The starting design is an 88-residue minibinder with an N-terminal helix and five strands. Its target is a bacterial DUF4265 domain-containing protein, on which it cannot initially be placed with any certainty. Every structure and every effect on binding described here is a computer prediction, not a measurement.

Target sequence: MKKSVEVKLPVRIGPGQRPLTEILTADELEDNHYRLVFSPGLVESLAAGDEFAINAAEPSGFKVTRRGGNFCIWFFFPKQGMNYSAEAQRLVHEVASIGGRMDGGGETTLVFTVPAASGFDRIADFFDDAVLRIADSAWSFSNAYEPTSGAPLDWWQTWAT

Starting binder sequence: EESAEEELLEEVEEVVEELESSSSSSEDEVEALVVVVEDDDGGVLPAIVLKNVNGEVEAAGFKIEAESVSSSSSGSDIAVIYLPVRSR

In silico complex, binder last:
């Protein structure tokens, strides 16, 4: 029943620009019902463990049907190749202390999946501390705020433990 | 205080300018993706620069697909994504 598939979801870009998609790994649970395996590096509002349906009528190309309880974190380094650096390796190692893991990375980017049950403020404090140690870095919740308005999505409040 | 290495901002500006001004190279349909992160103080970080991304490619650790376009009227196409930092 469950099978691993690749799904293609649109990347949010400006009007008049050519379409871009990110290719993601998901478990197909039933027709047009997926669970994301790894958090995305470009697609917003979705994290590993989320269940969703592909829906071309949505601006995002999908509709979340059930949250999986993880935040997706994008961490940005100031230089290419830093995903192989000692700083990146240490950060990947330390993220386990808040229950997180690394799901992906680019040359200047790491993608983390962190259980919301670890605590919104605790997670933010962890990455705030990391950017204090790594000059000119930045981090973001990619699935905590509506991409256009910045309004909190607030789904994580039900994961309080 | 550590010395500021602000050459990254110049590198992003140079890459975007080079992609737009590379018309002298006779490549008119260059597709590029530039992801620029904007922090709360208005600073910017270069993130991802992809060139010639027609079709399915694995670049910068992400697997992406761009639709190819067969248009002789378009110059180079550059997608620029500004991602506001949204921590807390």
């Amino acid at each position: 029943m469950k099978k691993s598939v690749e799904v293609k979801l649109p990347v949010r870009i400006g009007p008049g620009q050519r379409p871009l998609t990110e290719i993601l790994t998901a478990d197909e649970l039933e027709d047009n019902h997926y669970r994301l395996v790894f958090s995305p590096g470009l697609v917003e509002s979705l994290a590993a463990g989320d269940e969703f349906a592909i829906n071309a009528a949505e601006p995002s190309g999908f509709k979340v049907t059930r949250r999986g309880g993880n935040f997706c974190i994008w961490f940005f380094f100031p230089k290419q190749g830093m995903n192989y650096s000692a700083e990146a390796q240490r950060l990947v190692h330390e993220v386990a202390s808040i229950g997180g893991r690394m799901d992906g990375g680019g040359e200047t980017t790491l993608v983390f999946t962190v259980p919301a049950a670890s605590g919104f403020d605790r997670i933010a404090d962890f990455f705030d501390d990391a950017v204090l140690r790594i000059a000119d870095s930045a981090w973001s919740f990619s699935n905590a705020y509506e991409p256009t308005s910045g309004a909190p999505l607030d789904w994580w409040q039900t994961w309080a433990t | 205080e550590e010395s500021a290495e602000e050459e990254l901002l110049e590198e992003v500006e140079e890459v975007v300018e080079e992609l737009e001004s590379s018309s002298s190279s006779s490549e008119d349909e260059v597709e590029a993706l530039v992801v620029v992160v904007e922090d709360d103080d208005g600073g910017v970080l270069p993130a991802i620069v992809l060139k010639n991304v027609n079709g399915e490619v694995e670049a910068a650790g992400f697997k992406i697909e761009a639709e190819s376009v067969s248009s002789s009227s378009s110059g180079s196409d550059i997608a620029v994504i500004y991602l506001p930092v949204r921590s807390r």

Each mutant is made from, and compared with, the best design so far, called the parent. Mutated residues always belong to the binder, and the partners they touch belong to the target.

## Mutant 1: A79I+L83F+S87R

Ala79 and Leu83 lie in strand 5 and Ser87 in the tail, all without reliable contacts. The mutant ranks far higher and becomes the parent. Ile79 rests on target Leu20, Phe83 meets Leu42, Trp74 and Phe76, and Arg87 lies against Trp139 with a backbone hydrogen bond to Tyr145. Larger nonpolar side chains probably anchor the strand on this hydrophobic surface, although no single mutation can be credited.

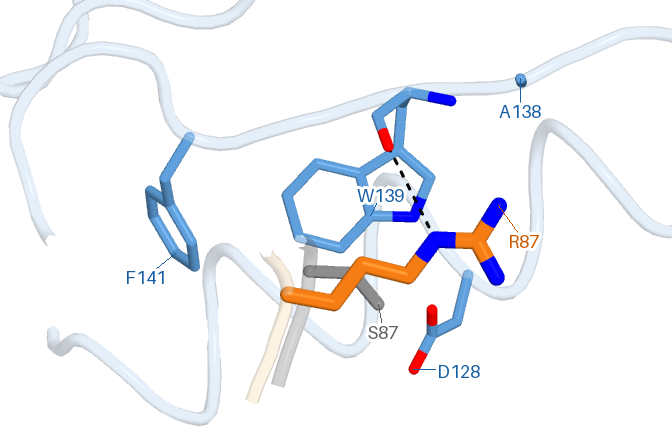
S87R, with the old side chain gray, the new one orange, and target Asp128, Ala138, Trp139 and Phe141 blue. Here and below, any dashes link polar atoms that lie close in one sampled model; the text goes by what most predictions agree on, which may be fewer bonds.

## Mutant 2: V36I+P46V

Val36 in strand 1 touches target Ala138, and Pro46 in strand 2 touches Phe76. This pair ranks higher and is carried forward. Ile36 now also reaches Phe76 and Ser137, while Val46 stays on Phe76, which binder Phe83 leaves. Isoleucine may fill the space better, and valine generally suits a strand better than proline does.

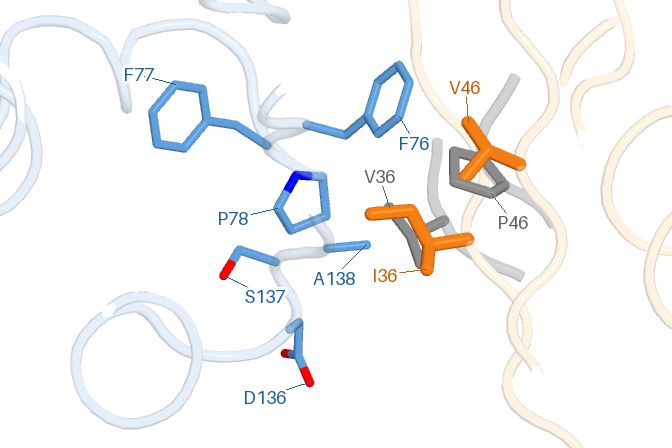
V36I+P46V beside target Phe76, Ser137 and Ala138.

## Mutant 3: V34L+I48L+S71D

Val34 in strand 1 contacts target Phe76 and Thr108, Ile48 in strand 2 grazes Leu42 and Phe76, and loop residue Ser71 has no lasting partner. Ranking higher, the mutant replaces the parent. Leu34 keeps the same partners, Leu48 only brushes Leu42, and Asp71 stays free. Binder Phe83 regains target Phe76 amid other gains and losses. A better fit around that ring is plausible, but the contacts do not settle the cause.

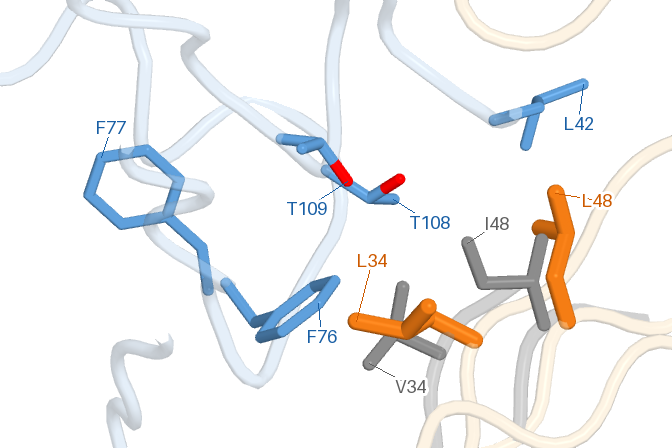
V34L+I48L near target Leu42, Phe76 and Thr108.

## Mutant 4: V46F+E65S+V85R

Val46 sits on target Phe76, and Val85 in the tail on Ser140. Glu65 in strand 4 forms a salt bridge with Lys8 and pairs its backbone with Thr21. The combination ranks lower and is discarded. Phe46 adds Ala138, but Ser65 loses the salt bridge and Arg85 finds no stable partner. These losses, or crowding that draws binder Ile36 off target Phe76, could explain the decline.

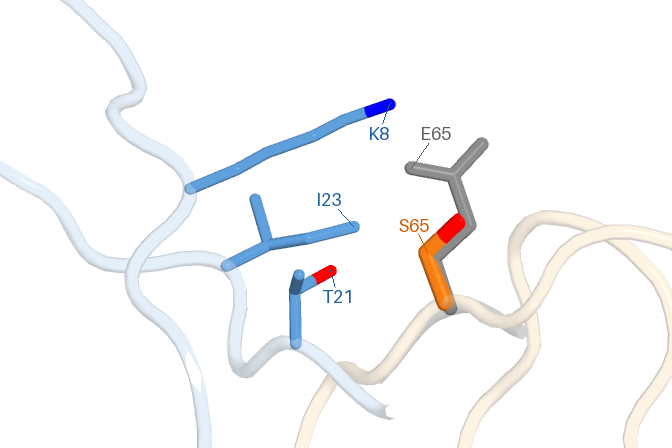
E65S opposite target Lys8, Thr21 and Ile23.

## Mutant 5: E11A+A60G

Glu11 in the helix has no persistent contact, while loop residue Ala60 skims target Gly105 and Gly106. The rank is about the same, so the parent stays. Ala11 remains unengaged, and Gly60 lightly touches the stretch from Gly105 to Thr108, apparently too loosely to matter.

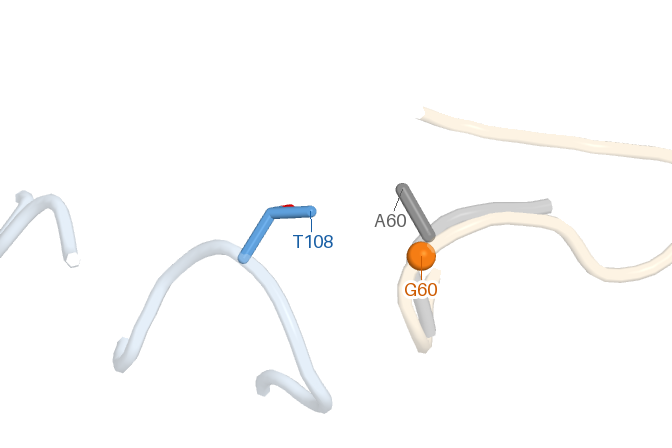
A60G near target Thr108.

## Mutant 6: E2L+A60G

Ala60, beside target Gly105 and Gly106, now changes together with Glu2, an N-terminal residue outside the interface. This mutant ranks roughly level with the parent and is not kept. Leu2 gains no partner, and Gly60 makes a backbone hydrogen bond with Gly106. Both glycine mutants suggest that the alanine methyl group is dispensable.

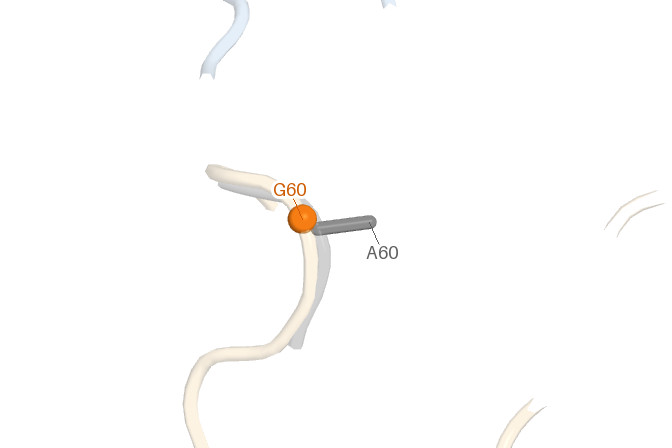
A60G, with no target residue close enough to draw.

## Mutant 7: L48R+F62W+E65F

Leu48 lies at the edge of target Leu42, and Glu65 pairs with Lys8 and Thr21. Phe62 in strand 4 nestles among Gly41, Leu42, Gly105, Thr109 and Val111. The mutant ranks far lower and is dropped. Its placement becomes uncertain, so new contacts cannot be read. Charge near a nonpolar patch, an oversized ring and removal of the salt bridge are all possible causes.

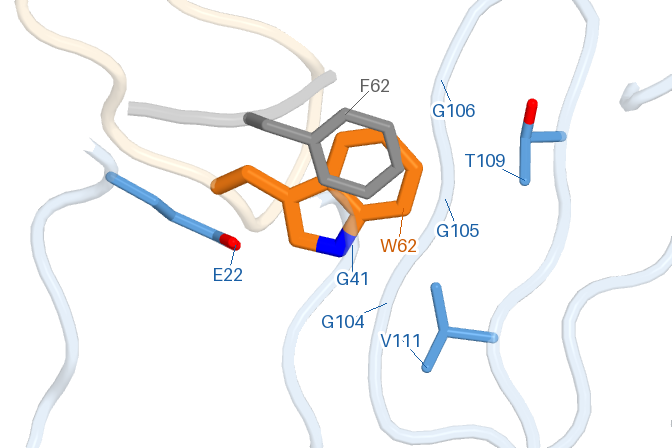
F62W among target Gly41, Gly105, Thr109 and Val111.

## Mutant 8: E56G+I64L+I79V

Glu56 in strand 3 forms a salt bridge with target Lys8 and touches Ile23, while Ile64 in strand 4 shares Leu20 with Ile79. A lower rank leaves the parent in place. Leu64 adds Glu22 and Leu42, but Gly56 loses its contacts and Val79 only grazes Leu20 and nearby residues. Looser packing there may be costly, as may a flexible glycine within a strand.

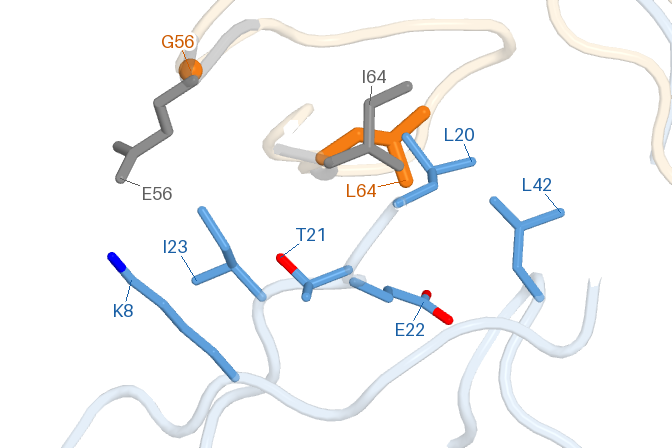
I64L+E56G with target Lys8, Leu20, Glu22, Ile23 and Leu42.

## Mutant 9: L34E+E65N+V80N

Leu34 covers target Phe76 and Thr108, Glu65 engages Lys8 and Thr21, and the backbone of Val80 in strand 5 bonds to Gln17. The result ranks far lower and is set aside. Glu34 hydrogen-bonds to Thr108 and Thr109 but leaves Phe76, and Asn80 retains its bond. Neither Asn65 nor binder Glu56 makes a salt bridge with Lys8. The new polar contacts seem insufficient to repay the lost packing and charge pairing.

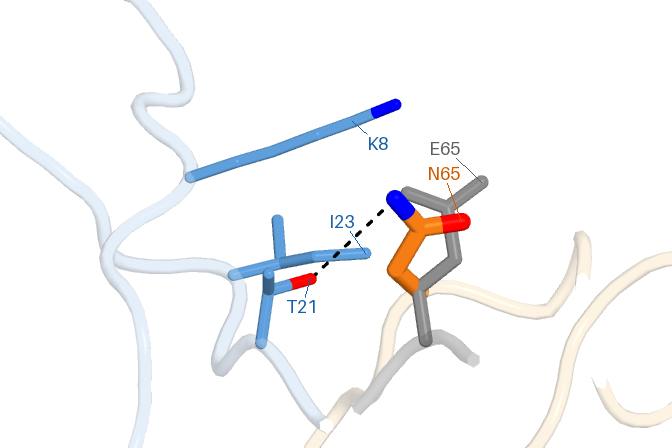
E65N beside target Lys8, Thr21 and Ile23.

## Mutant 10: E56V+V69D+F83I

Glu56 contacts target Lys8 and Ile23, loop residue Val69 leans on Arg18, and Phe83 meets Leu42, Trp74 and Phe76. The ranking hardly moves, and the parent is retained. Val56 keeps Ile23, Asp69 just reaches Arg18, and Ile83 keeps Trp74 and Phe76. Unless the changes offset one another, neither the salt bridge at 56 nor the ring at 83 appears essential.

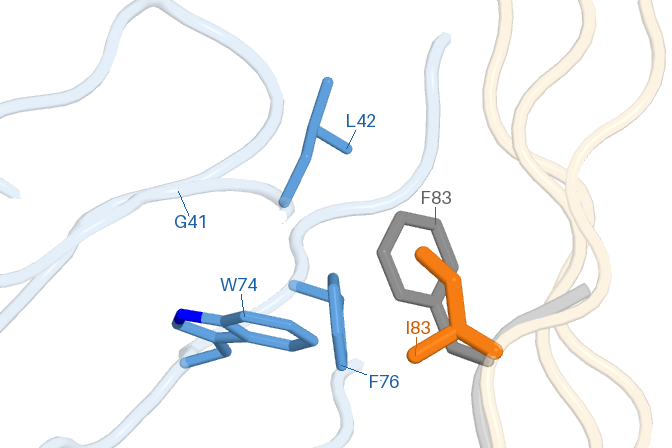
F83I near target Leu42, Trp74 and Phe76.

## Mutant 11: A66Y+I78H+R87W

Loop residue Ala66 and Ile78 in strand 5 make glancing contacts around target Arg18, while Arg87 lies on Trp139 and bonds to Tyr145. This set ranks far lower and is rejected. Tyr66 presses on Arg18 and Leu20, His78 brushes Gln17, and Trp87 preserves the old contacts. Elsewhere, binder Ile36, Val44 and Val53 lose target Phe76, Ala138 and Arg18, respectively. The added bulk may shift the binder, since the local contacts explain little.

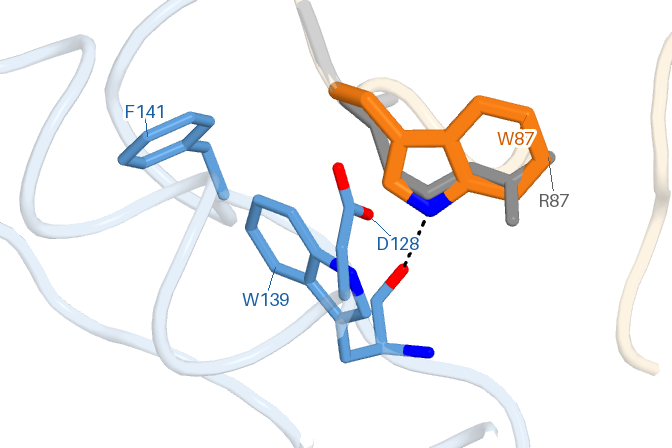
R87W beside target Asp128, Trp139 and Phe141.

## Mutant 12: F62Y+I79V+I81W

Phe62 occupies the site around target Gly41 and Val111, Ile79 touches Leu20, and Ile81 in strand 5 contacts Val11, Leu20 and Leu42. Ranking far lower, the mutant is not retained. It has no dependable position on the target. A buried hydroxyl at 62 or a bulky indole at 81 might disrupt close packing, and the shorter Val79 could contribute.

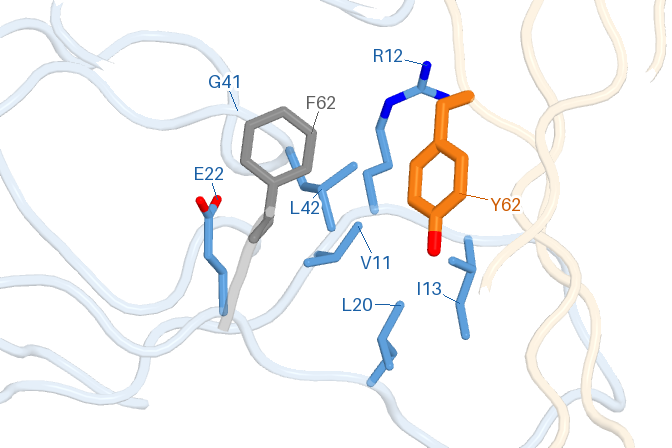
F62Y, laid onto the parent's pose, with target Leu20, Glu22, Gly41 and Leu42.

## Mutant 13: I36M+V69Y+R86Y

Ile36 touches target Phe76, and Val69 touches Arg18. Arg86 in the tail lies on Tyr145 and hydrogen-bonds to Ser140, Phe141 and Pro147. The mutant ranks alongside the parent, which stays. Those contacts survive, with Met36 adding Pro78, Ser137 and Ala138, and Tyr86 spreading over Pro147 and Gly150. Extra contact at these margins seems to offer little.

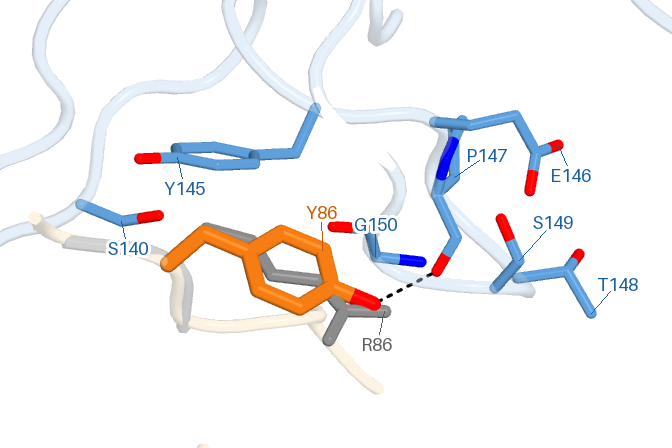
R86Y along target Ser140, Tyr145, Pro147 and Gly150.

## Mutant 14: L34V+I79A+R87S

These mutations restore starting residues where Leu34 meets target Phe76 and Thr108, Ile79 meets Leu20, and Arg87 meets Trp139 and Tyr145. The reversion ranks lower and is discarded. Val34 and Ser87 keep the same partners, whereas Ala79 leaves Leu20 and only skims Gln17. This points to side-chain size at 79, consistent with mutant 8, without isolating it.

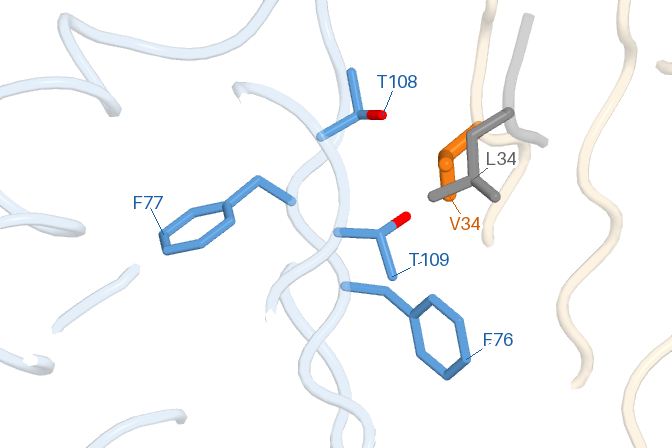
L34V near target Phe76, Thr108 and Thr109.

## Mutant 15: S76A+D77L

In the loop before strand 5, Ser76 grazes target Arg18 and the backbone of Asp77 bonds to it. There is no clear change in rank, and neither mutation is kept. Ala76 loses contact, while Leu77 trades the hydrogen bond for packing against Arg18, suggesting a tolerant loop.

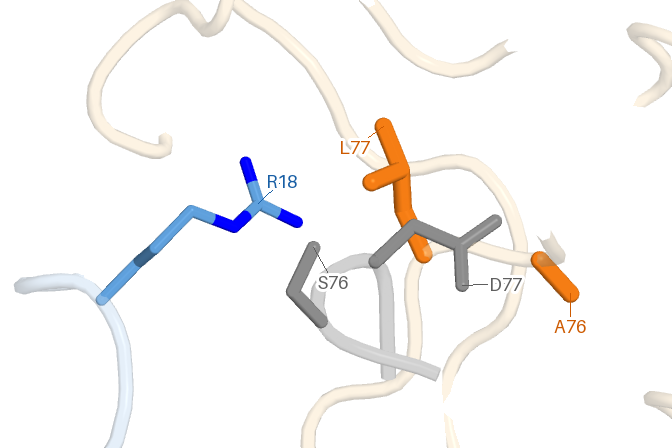
S76A+D77L beside target Arg18.

## Mutant 16: A4L+I78F

Ala4 in the helix is outside the interface, and Ile78 lightly touches target Gln17 and Arg18. The pair ranks about even with the parent and is not adopted. Leu4 finds no partner and Phe78 only brushes Gln17, so the added nonpolar surface probably goes unused.

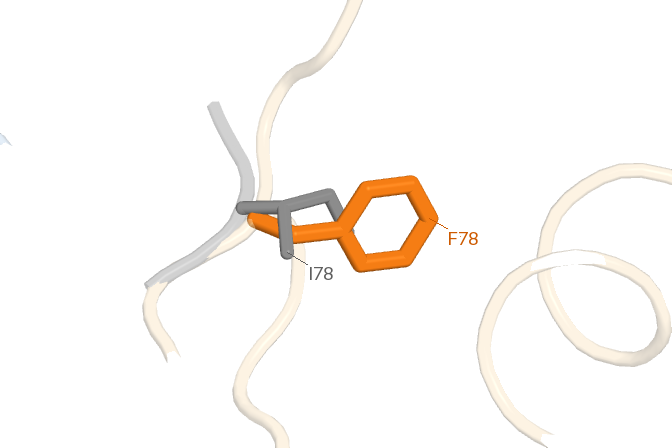
I78F, with no target residue near enough to show.

## Mutant 17: A32K+V46A+S76Y

The backbone of Ala32 in strand 1 bonds to target Gln80, Val46 rests on Phe76, and Ser76 skims Arg18. This mutant ranks far lower and is dropped. No reliable arrangement of the complex emerges. Alanine could leave a gap over Phe76, although the new lysine or tyrosine might also interfere.

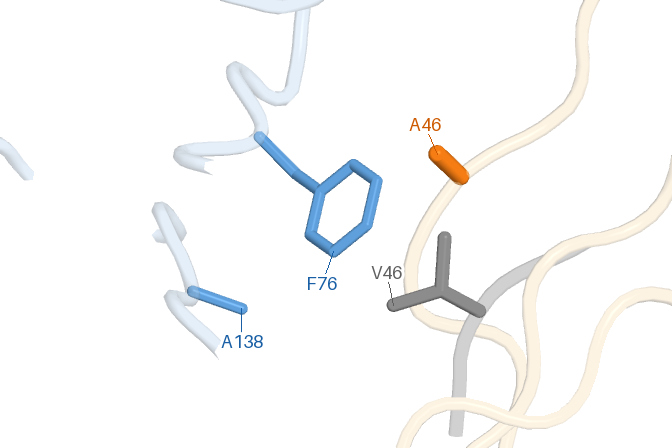
V46A, laid onto the parent's pose, with target Phe76 and Ala138.

## Mutant 18: L34H+E65N+S76E

Leu34 contacts target Phe76 and Thr108, Glu65 pairs with Lys8 and Thr21, and Ser76 borders Arg18. The mutant ranks lower, so the parent stands. His34 keeps its packing and hydrogen-bonds to Thr108 and Thr109, Glu76 remains peripheral, and Asn65 holds Thr21 but loses Lys8. The missing salt bridge is a likely contributor, as every mutant lacking Glu65 ranks lower, though each carries other mutations.

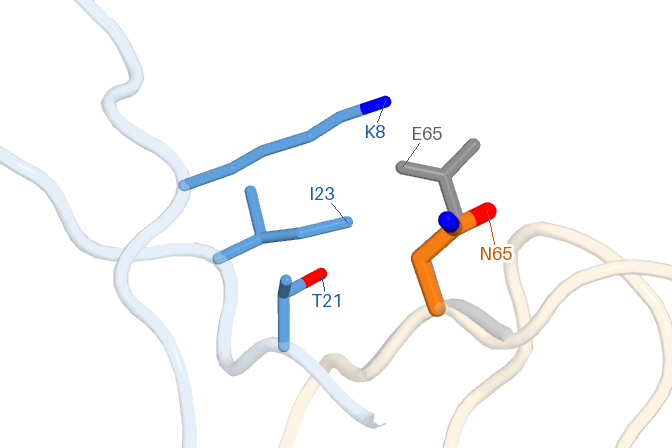
E65N facing target Lys8, Thr21 and Ile23.

## The final design and what the target favors

The best design is mutant 3, which ranks far higher than the start and has a confidently predicted interface. It carries V34L+V36I+P46V+I48L+S71D+A79I+L83F+S87R.

Final binder sequence: EESAEEELLEEVEEVVEELESSSSSSEDEVEALLVIVEDDDGGVLVALVLKNVNGEVEAAGFKIEAESVSDSSSGSDIIVIYFPVRRR

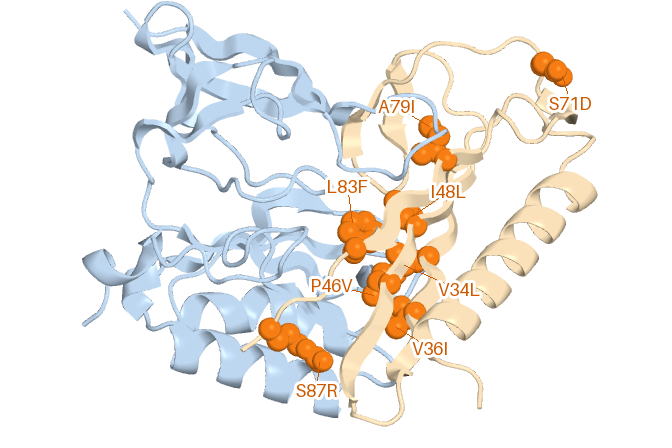
The final complex, with the target pale blue, the binder pale orange, and side chains that differ from the start as orange spheres.

The predictions favor a sheet that presents closely fitted nonpolar side chains. Binder Leu34, Ile36 and Val46 surround target Phe76, joined by phenylalanine, or apparently isoleucine, at 83, which also meets Trp74. Binder Ile64, Ile79 and Ile81 cover target Leu20, and binder Phe62 fills the site by Gly41 and Val111.

Polar contacts frame this core. Strand 4 pairs its backbone with target Thr21 and Ile23, with glutamate favored at 65 opposite Lys8. In the tail, positions 86 and 87 make backbone hydrogen bonds that survive side-chain changes. Binder Lys63 pairs with target Glu6, and binder Arg88 with Asp121, Asp125 and Asp128, although neither position is varied.

The predictions disfavor combinations that shrink 46 or 79, enlarge 62 or 81, put charge at 34 or 48, remove the acid at 65, or add rings at 66, 78 and 87 together. These preferences are inferred from grouped mutations. Added nonpolar surface on the helix or at peripheral positions brings no predicted gain in binding.